# Binder substitutions against Peptidase S1

The target is Peptidase S1 from Paracoccaceae: MLKFLKLAFAAALATTTLTALLPSQAEAQNYSLRPSYGSFNLIAGFTPDPQWLQGRAGGDIHFNPVGGCPGGGWVANAPDFRVHYQAGGWPLTFYVRAPGDTILLINDPAGQWYCNDDTDGLDPVIRFAQPRSGQYDLWIATYNRSRVRNTRVYVTELR

The starting minibinder is: VELKISDLSEEVQAMLQSVLDDYEPSDDDDDDSPRFIFQFRRDGKLYQLKLYRNGTMDVEAYPPR

Predicted structure:
């Protein structure tokens, strides 16, 4: 079975990045590095539900304690995952499955930080009852300066 | 249902091209997940595009929910 040909589209368009005037959207999005392990572009009512991607947790940067994460944690500089979401009246929930103890840290489209290290086991969860449309940057932190392989982030509207 | 990249909006094509331009293949046996999951609506149907680390893509369509 032949796979799709690789799309080597030579974009003939000269794309000009207009960063000089940094509009009123000068939140974390303007400083965001590309996500290390992948991204979602999702629309409310998405199916199948949940959606998930896989990467690694942890890194060399310790973030300071935020609500839900009194001890802080260790992250990479770049977000591990990014979700671009078009909201439409559904709640939006992020959760993590990993072979070790992890922490979920999210920056939402308004630049607000959320963190959860849920003590019901090894599965951090953050739920947005009224999610904003826009970019969510996700870090999966570790309690020690280490990396955890086979870390999955799940996105769902049904929790 | 098969959907070609050229059927997508210019915005979506630019986003996909940006992902492809930064793409690095992985030979990690444990990392066969897609790198990019993109959903969009067309003609009342929901489509999902997955881009894998080896540069292959899958596209599926779902009925309206």
């Amino acid at each position: 079975m032949l796979k799709f040909l690789k799309l080597a589209f030579a974009a003939a368009l000269a794309t000009t990045t207009l960063t000089a005037l940094l509009p009123s959207q000068a939140e974390a999005q303007n400083y965001s590095l590309r996500p290390s392990y992948g991204s979602f572009n999702l629309i409310a009512g998405f199916t199948p539900d949940p959606q998930w991607l896989q990467g690694r947790a942890g890194g060399d940067i310790h973030f300071n304690p935020v609500g839900g994460c009194p001890g802080g944690g260790w992250v990479a500089n770049a977000p591990d995952f990014r979700v671009h979401y078009q909201a439409g009246g559904w709640p939006l929930t992020f959760y993590v499955r990993a072979p070790g103890d992890t922490i979920l840290l999210i920056n939402d489209p308004a630049g607000q930080w959320y963190c959860n290290d849920d003590t019901d086991g090894l599965d951090p969860v953050i739920r947005f009852a009224q999610p904003r449309s826009g970019q969510y940057d996700l870090w999966i932190a570790t309690y020690n300066r280490s990396r955890v392989r086979n870390t999955r982030v799940y996105v769902t509207e049904l929790r | 249902v098969e959907l070609k990249i050229s059927d997508l909006s210019e915005e979506v094509q630019a986003m996909l091209q940006s992902v492809l331009d930064d793409y690095e293949p992985s030979d990690d046996d444990d990392d066969d997940s897609p790198r990019f999951i993109f959903q969009f609506r067309r003609d009342g149907k929901l489509y999902q595009l997955k881009l894998y680390r080896n540069g292959t893509m899958d596209v599926e369509a779902y009925p309206p929910r």

All structures and outcomes here are computed rather than measured, and real binding may differ.

## 1. S9→P + P34→E

Binder loop residue P34 rests against target L53, while S9 has no stable partner. The model predicts that these substitutions weaken the interface, and it cannot place the variant reliably. Glutamate may sit poorly between a hydrophobic leucine and the binder's already acidic loop, though the new proline could also contribute.

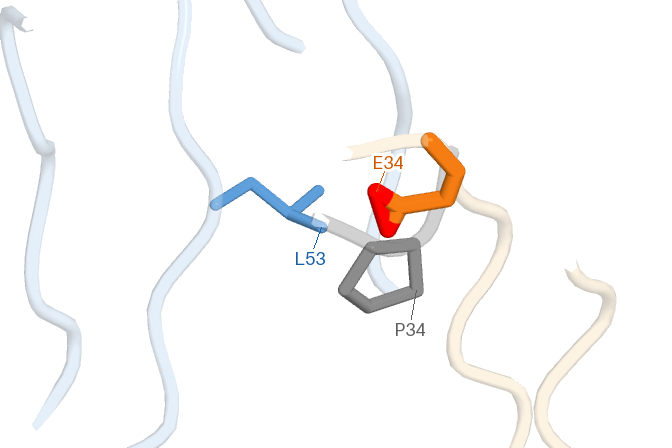
P34→E beside target L53, with the old side chain gray, the new one orange and target residues blue. Only one of the repeated predictions is pictured each time, with dashes for its possible hydrogen bonds; only those that persist from model to model count as bonds in the text.

## 2. D28→E + D31→F + I37→L + R65→F

Binder D28 pairs with target R56, and D31 grazes Q54. Binder I37 makes backbone hydrogen bonds with target S39 and N41 and covers F40 and L53; terminal R65 engages target G45, F46, W90 and E157. Predicted affinity is lower than the current lead's. No dependable complex emerges; losing isoleucine's strand-favoring β-branch or arginine's charge could explain this.

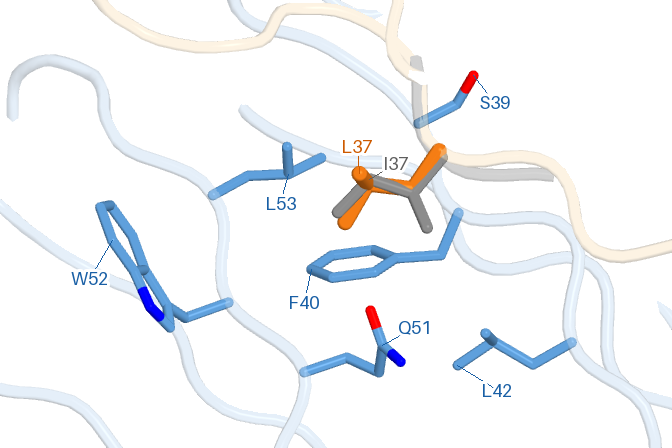
I37→L among target S39, F40, L42 and L53.

## 3. M15→Y + S18→Y + D22→W

On the binder's helix, M15 and S18 brush target N41 and R34 respectively, and D22 forms a salt bridge with R34. With these substitutions, the binder is expected to underperform the current lead. Its placement is uncertain, perhaps because the aromatic rings add bulk while removing a charge pair.

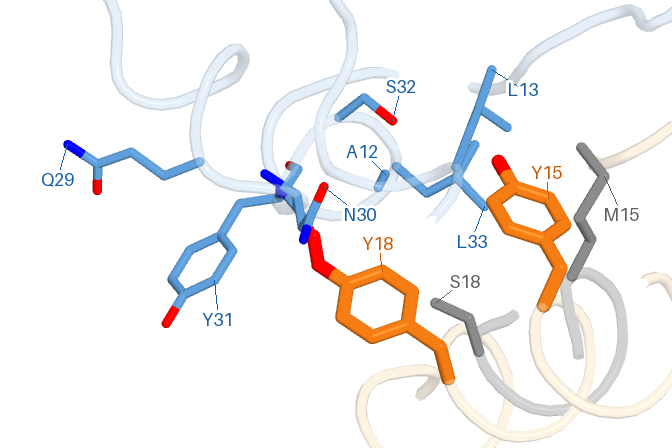
S18→Y + M15→Y near target Q29, Y31 and L33.

## 4. I37→S + L46→S + N54→Q

Binder strand residue I37 covers target F40 and L53, L46 meets target F46 and T47, and loop residue N54 is unengaged. The variant's modelled grip is looser, with no reliable arrangement. Serine is probably too small and polar for these hydrophobic surfaces.

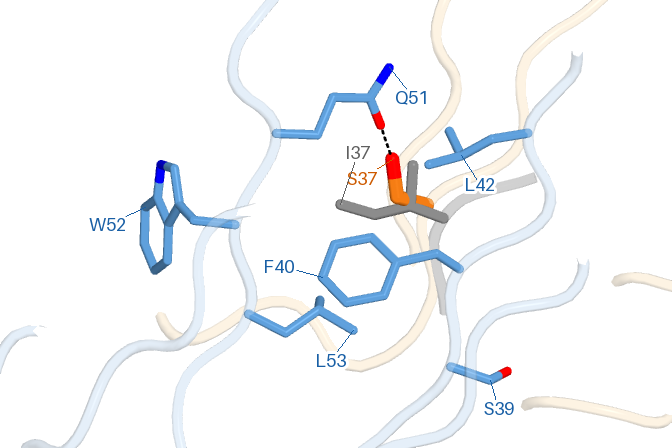
I37→S facing target F40, L42 and L53.

## 5. L3→V + L46→F + N54→F

Of these binder residues, only L46 steadily touches the target, at F46 and T47. Predicted affinity stays about where it was, and the starting design remains the current lead. The new binder F46 lies against target G45 and F46, suggesting that one hydrophobic side chain can stand in for another here.

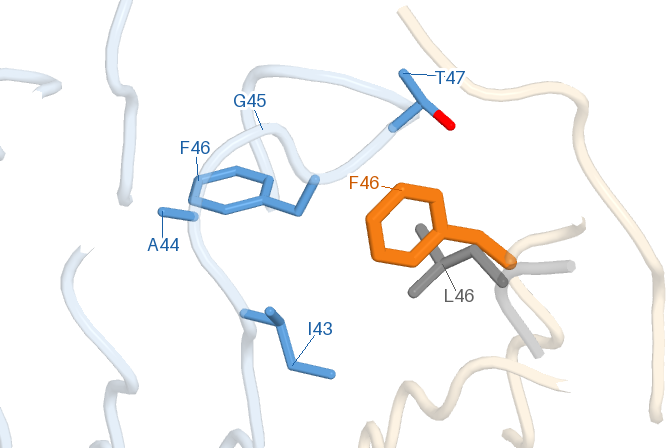
L46→F beside target G45, F46 and T47.

## 6. R35→M + Q48→N

In the binder's sheet, R35 hydrogen-bonds to the backbones of target S36 and S39, and Q48 to target Q51. The model predicts a stronger interface, making this variant the current lead. In a shifted pose, binder M35 keeps the S39 backbone bond, while N48 retains target Q51 and adds packing against P48. Binder R53 also reaches the backbone of target Y37. Better overall seating may explain the gain, which neither substitution can claim alone.

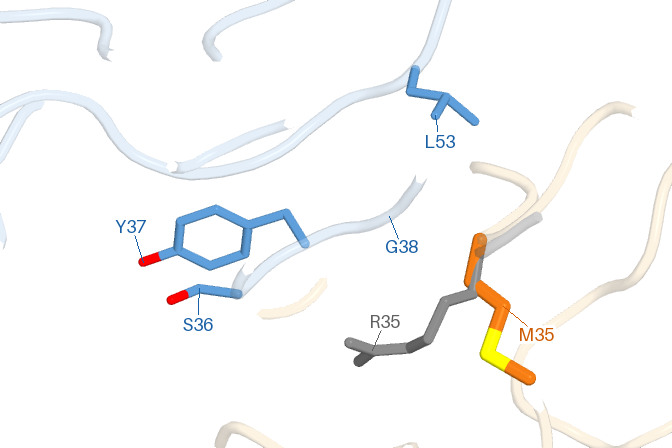
R35→M near target S36, Y37, G38 and L53.

## 7. D28→G + L46→Y + N48→S

Binder D28 pairs with target R56, L46 touches target F46, and N48 meets target P48 and Q51. Computed affinity is higher than the current lead's, so all three substitutions carry forward. Binder G28 and S48 lack steady partners, but the pose moves and both Y46 and Q39 settle against target I43. That new fit may outweigh the surrendered polar contacts.

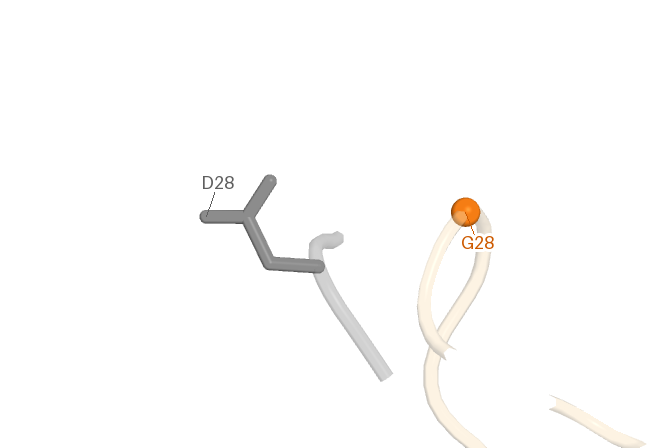
D28→G, with the old binder overlaid on the new pose and no target residue near enough to draw.

## 8. R53→K + R65→M

Binder R53 hydrogen-bonds to the backbones of target Y37 and Q54. Binder R65 lies against target G45, W90 and L158 and forms salt bridges with D49 and E157. Carrying these substitutions, the binder is expected to fall far behind the current lead, and it cannot be placed with confidence. Methionine forms no salt bridges and lysine offers fewer hydrogen-bonding options than arginine, so either loss may matter.

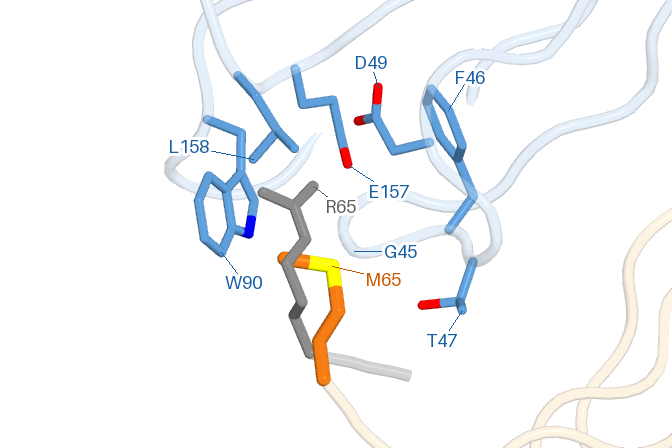
R65→M among target D49, W90, E157 and L158.

## 9. Y23→S + D31→E + K50→R + M57→V

Binder loop residue Y23 skims target R34, P35, G38 and S39; the other three have no lasting contacts. The predicted grip is tighter, and this variant becomes the current lead. As the binder shifts, its R50 hydrogen-bonds to target Q51, E24 pairs backbones with target S36, and D27 meets target R56. A smaller residue at 23 may let the loop approach, while arginine may supply extra reach.

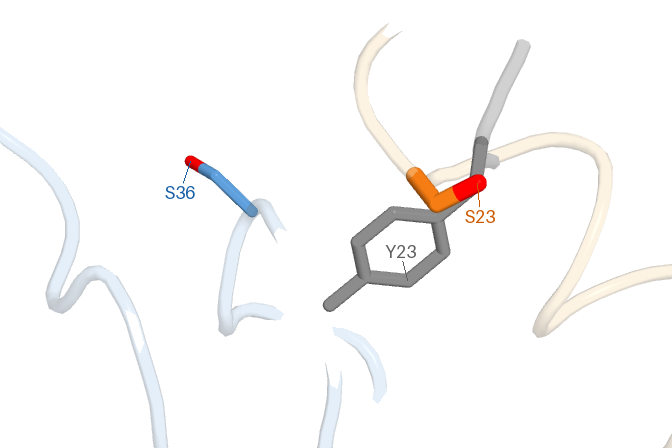
Y23→S beside target S36, with the old binder overlaid on the new pose.

## 10. S23→I + R42→K + Y62→R + P64→A

Binder R42 forms a salt bridge with target E27, and Y62 rests on target F46 and T47; S23 and P64 make only glancing contacts. Predicted affinity falls sharply, leaving no trustworthy pose. Lost aromatic packing at binder position 62 is one plausible cause among four changes.

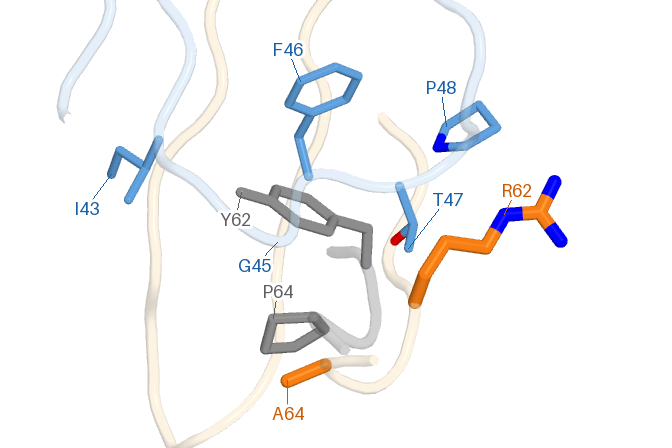
Y62→R + P64→A near target G45, F46 and T47.

## 11. V19→Y + E24→D + R42→E + R50→K

Binder V19, E24, R42 and R50 engage target L33, S36–Y37, E27 and Q51, respectively. The model predicts a weaker interface. In the shifted complex, binder E42 has no steady partner and the other three only graze the target. The shorter D24 and K50 may lack reach, and E42 may repel target E27.

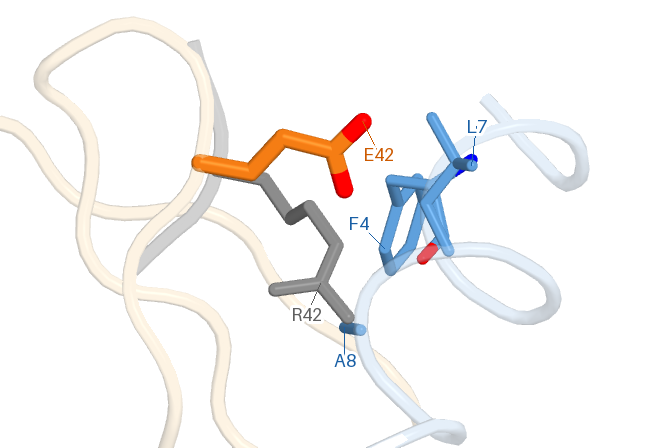
R42→E near target F4, L7 and A8, with the old binder overlaid on the new pose.

## 12. V1→W + I37→S + R42→V + Y46→F

Binder V1 is unengaged, whereas I37 covers target F40 and L53, R42 pairs with target E27, and Y46 touches target I43. Computed affinity is far below the current lead's, with no convincing placement. Serine at 37 again accompanies a loss, which suggests, without isolating it, a need for hydrophobic bulk there.

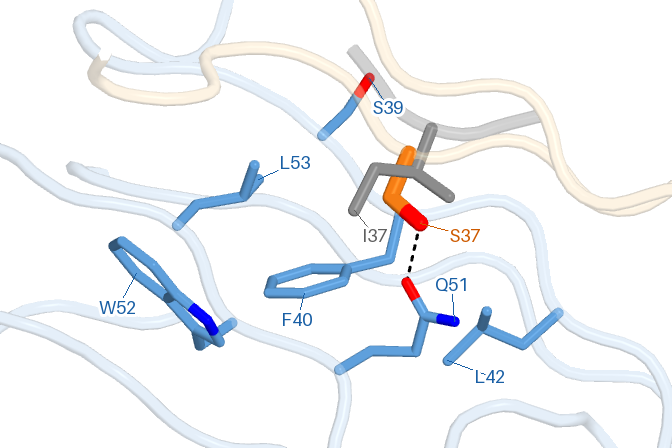
I37→S beside target S39, F40 and L53.

## 13. M15→K + V19→I + S48→N

Binder helix residues M15 and V19 touch target A28 and L33 respectively; S48 has no steady partner. This combination is expected to underperform the current lead. The pose shifts: binder K15 meets target L22, N48 bonds to the backbone of target T47, and the binder's N-terminal region gains helical partners. Binder Q39 loses its packing against target I43, but the contacts do not clearly explain the decline.

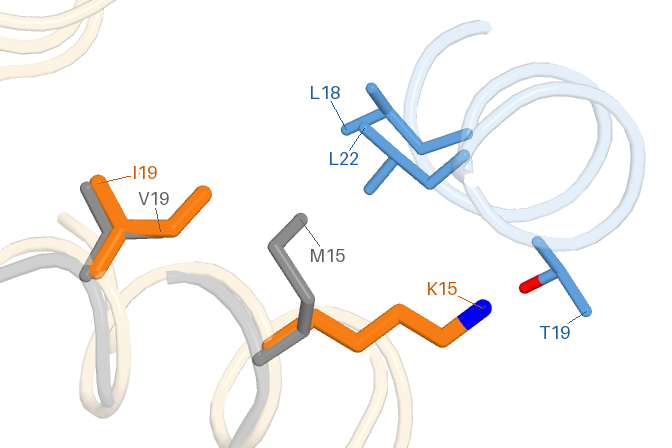
M15→K + V19→I near target L18, T19 and L22, with the old binder overlaid on the new pose.

## 14. M15→K + V19→I + G28→D + P34→Q

Binder M15 and V19 again start against target A28 and L33, while G28 brushes target R149 and P34 rests on target L53. The modelled grip is tighter, and all four substitutions are kept.

In the shifted pose, binder K15 hydrogen-bonds to the backbones of target T19 and L22, and D28 forms a salt bridge with target R149. Binder Q34 retains L53 and adds a bond to the backbone of target W52. Since variant 13 shares both helix substitutions, the difference presumably comes from binder D28, Q34 or the retention of S48.

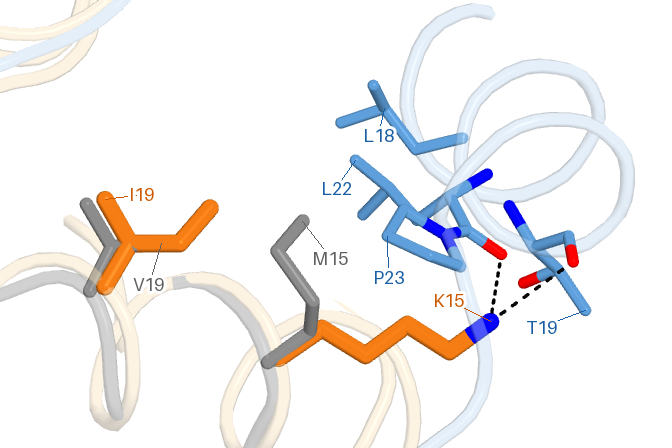
M15→K + V19→I near target T19, L22 and P23, with the old binder overlaid on the new pose.

## 15. F36→M + L49→Q + R50→S + R65→A

Binder F36 touches target L22 and S39, L49 meets target L18, R50 bonds to target Q51, and R65 bridges target D49 and E157. Predicted affinity drops steeply, and no reliable complex remains. Eroding hydrophobic packing and polar anchors together probably removes too much support.

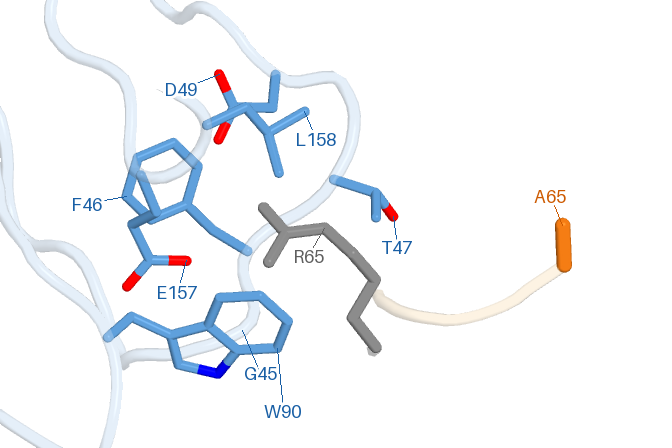
R65→A among target D49, W90 and E157, with the variant overlaid on the earlier pose.

## 16. S18→H + D27→N + I37→L + Q39→M

Binder S18 grazes target Q25 and R34, and D27 pairs with target R149. Binder I37 and Q39 run along target strand S39–I43. The model predicts a much weaker interface and finds no dependable pose. Neutralizing D27, reshaping I37 or removing the Q39 amide that bonds to the backbone of target I43 could each contribute.

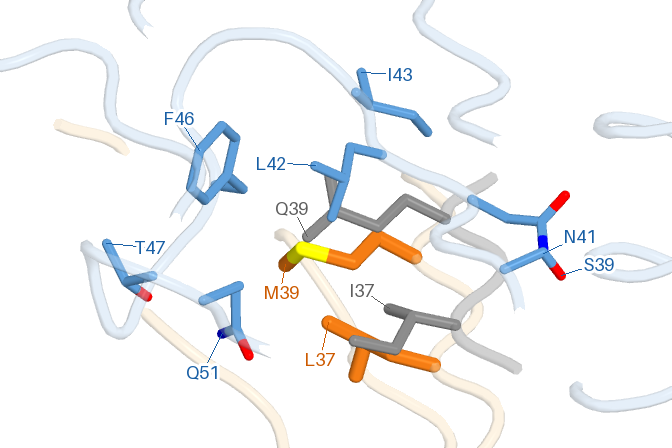
I37→L + Q39→M along target S39, N41, L42 and I43.

## 17. L3→I + V12→T + V59→E

These binder residues face the target's N-terminal helical region: L3 touches L7 and A10, V12 touches T15 and L18, and V59 skims L13 and A14. Computed affinity is far lower than the current lead's. The binder shifts, none of the new residues holds a steady contact, and its L8, S9 and E11 also lose packing. Added polarity and charge probably suit this largely hydrophobic surface poorly.

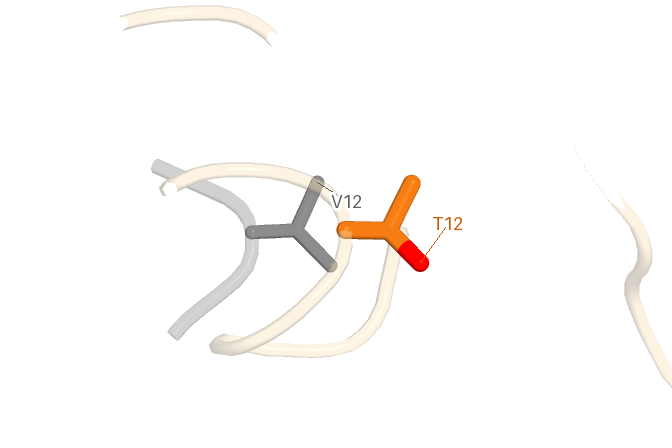
V12→T, with the old binder overlaid on the new pose and no target residue near enough to draw.

## What the predictions favor

Variant 14 is the best design, predicted to bind far better than the start, and it combines the substitutions kept from variants 6, 7, 9 and 14: VELKISDLSEEVQAKLQSILDDSEPSDDDDEDSQMFIFQFRRDGKYYSLRLYRNGTVDVEAYPPR

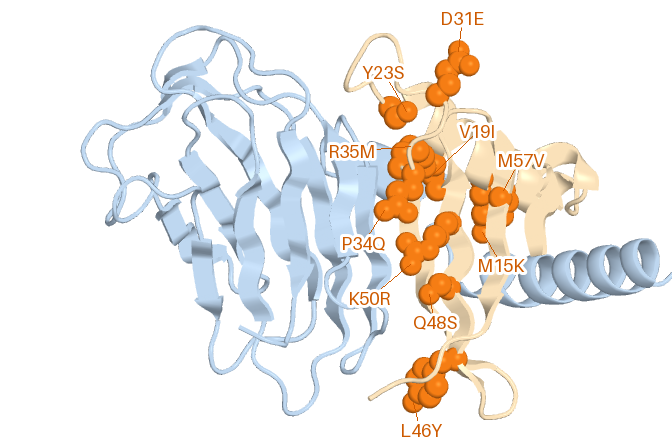
The final complex, with the target pale blue, the binder pale orange and side chains that differ from the start as orange spheres.

The predictions favor a binder strand at positions 35–39 that pairs backbones with target S39 and N41, with isoleucine at 37 over target F40 and L53 and glutamine at 39 bonding to target I43. They also favor aromatic binder Y62 against target F46 and T47, and terminal R65, which both packs against target W90 and complements D49 and E157.

Hydrophobic binder residues, including L3, V12, F36, F38 and L49, cover the target's helical stretch from L7 to L22. Acidic binder D27 and D28 meet target R149, while E24 and R50 supply hydrogen bonds to target S36 and Q51.

The predictions discourage serine or leucine at binder position 37, uncharged replacements for R65, and added polarity in the hydrophobic patch. Because every variant combines substitutions, these preferences remain inferences about individual positions.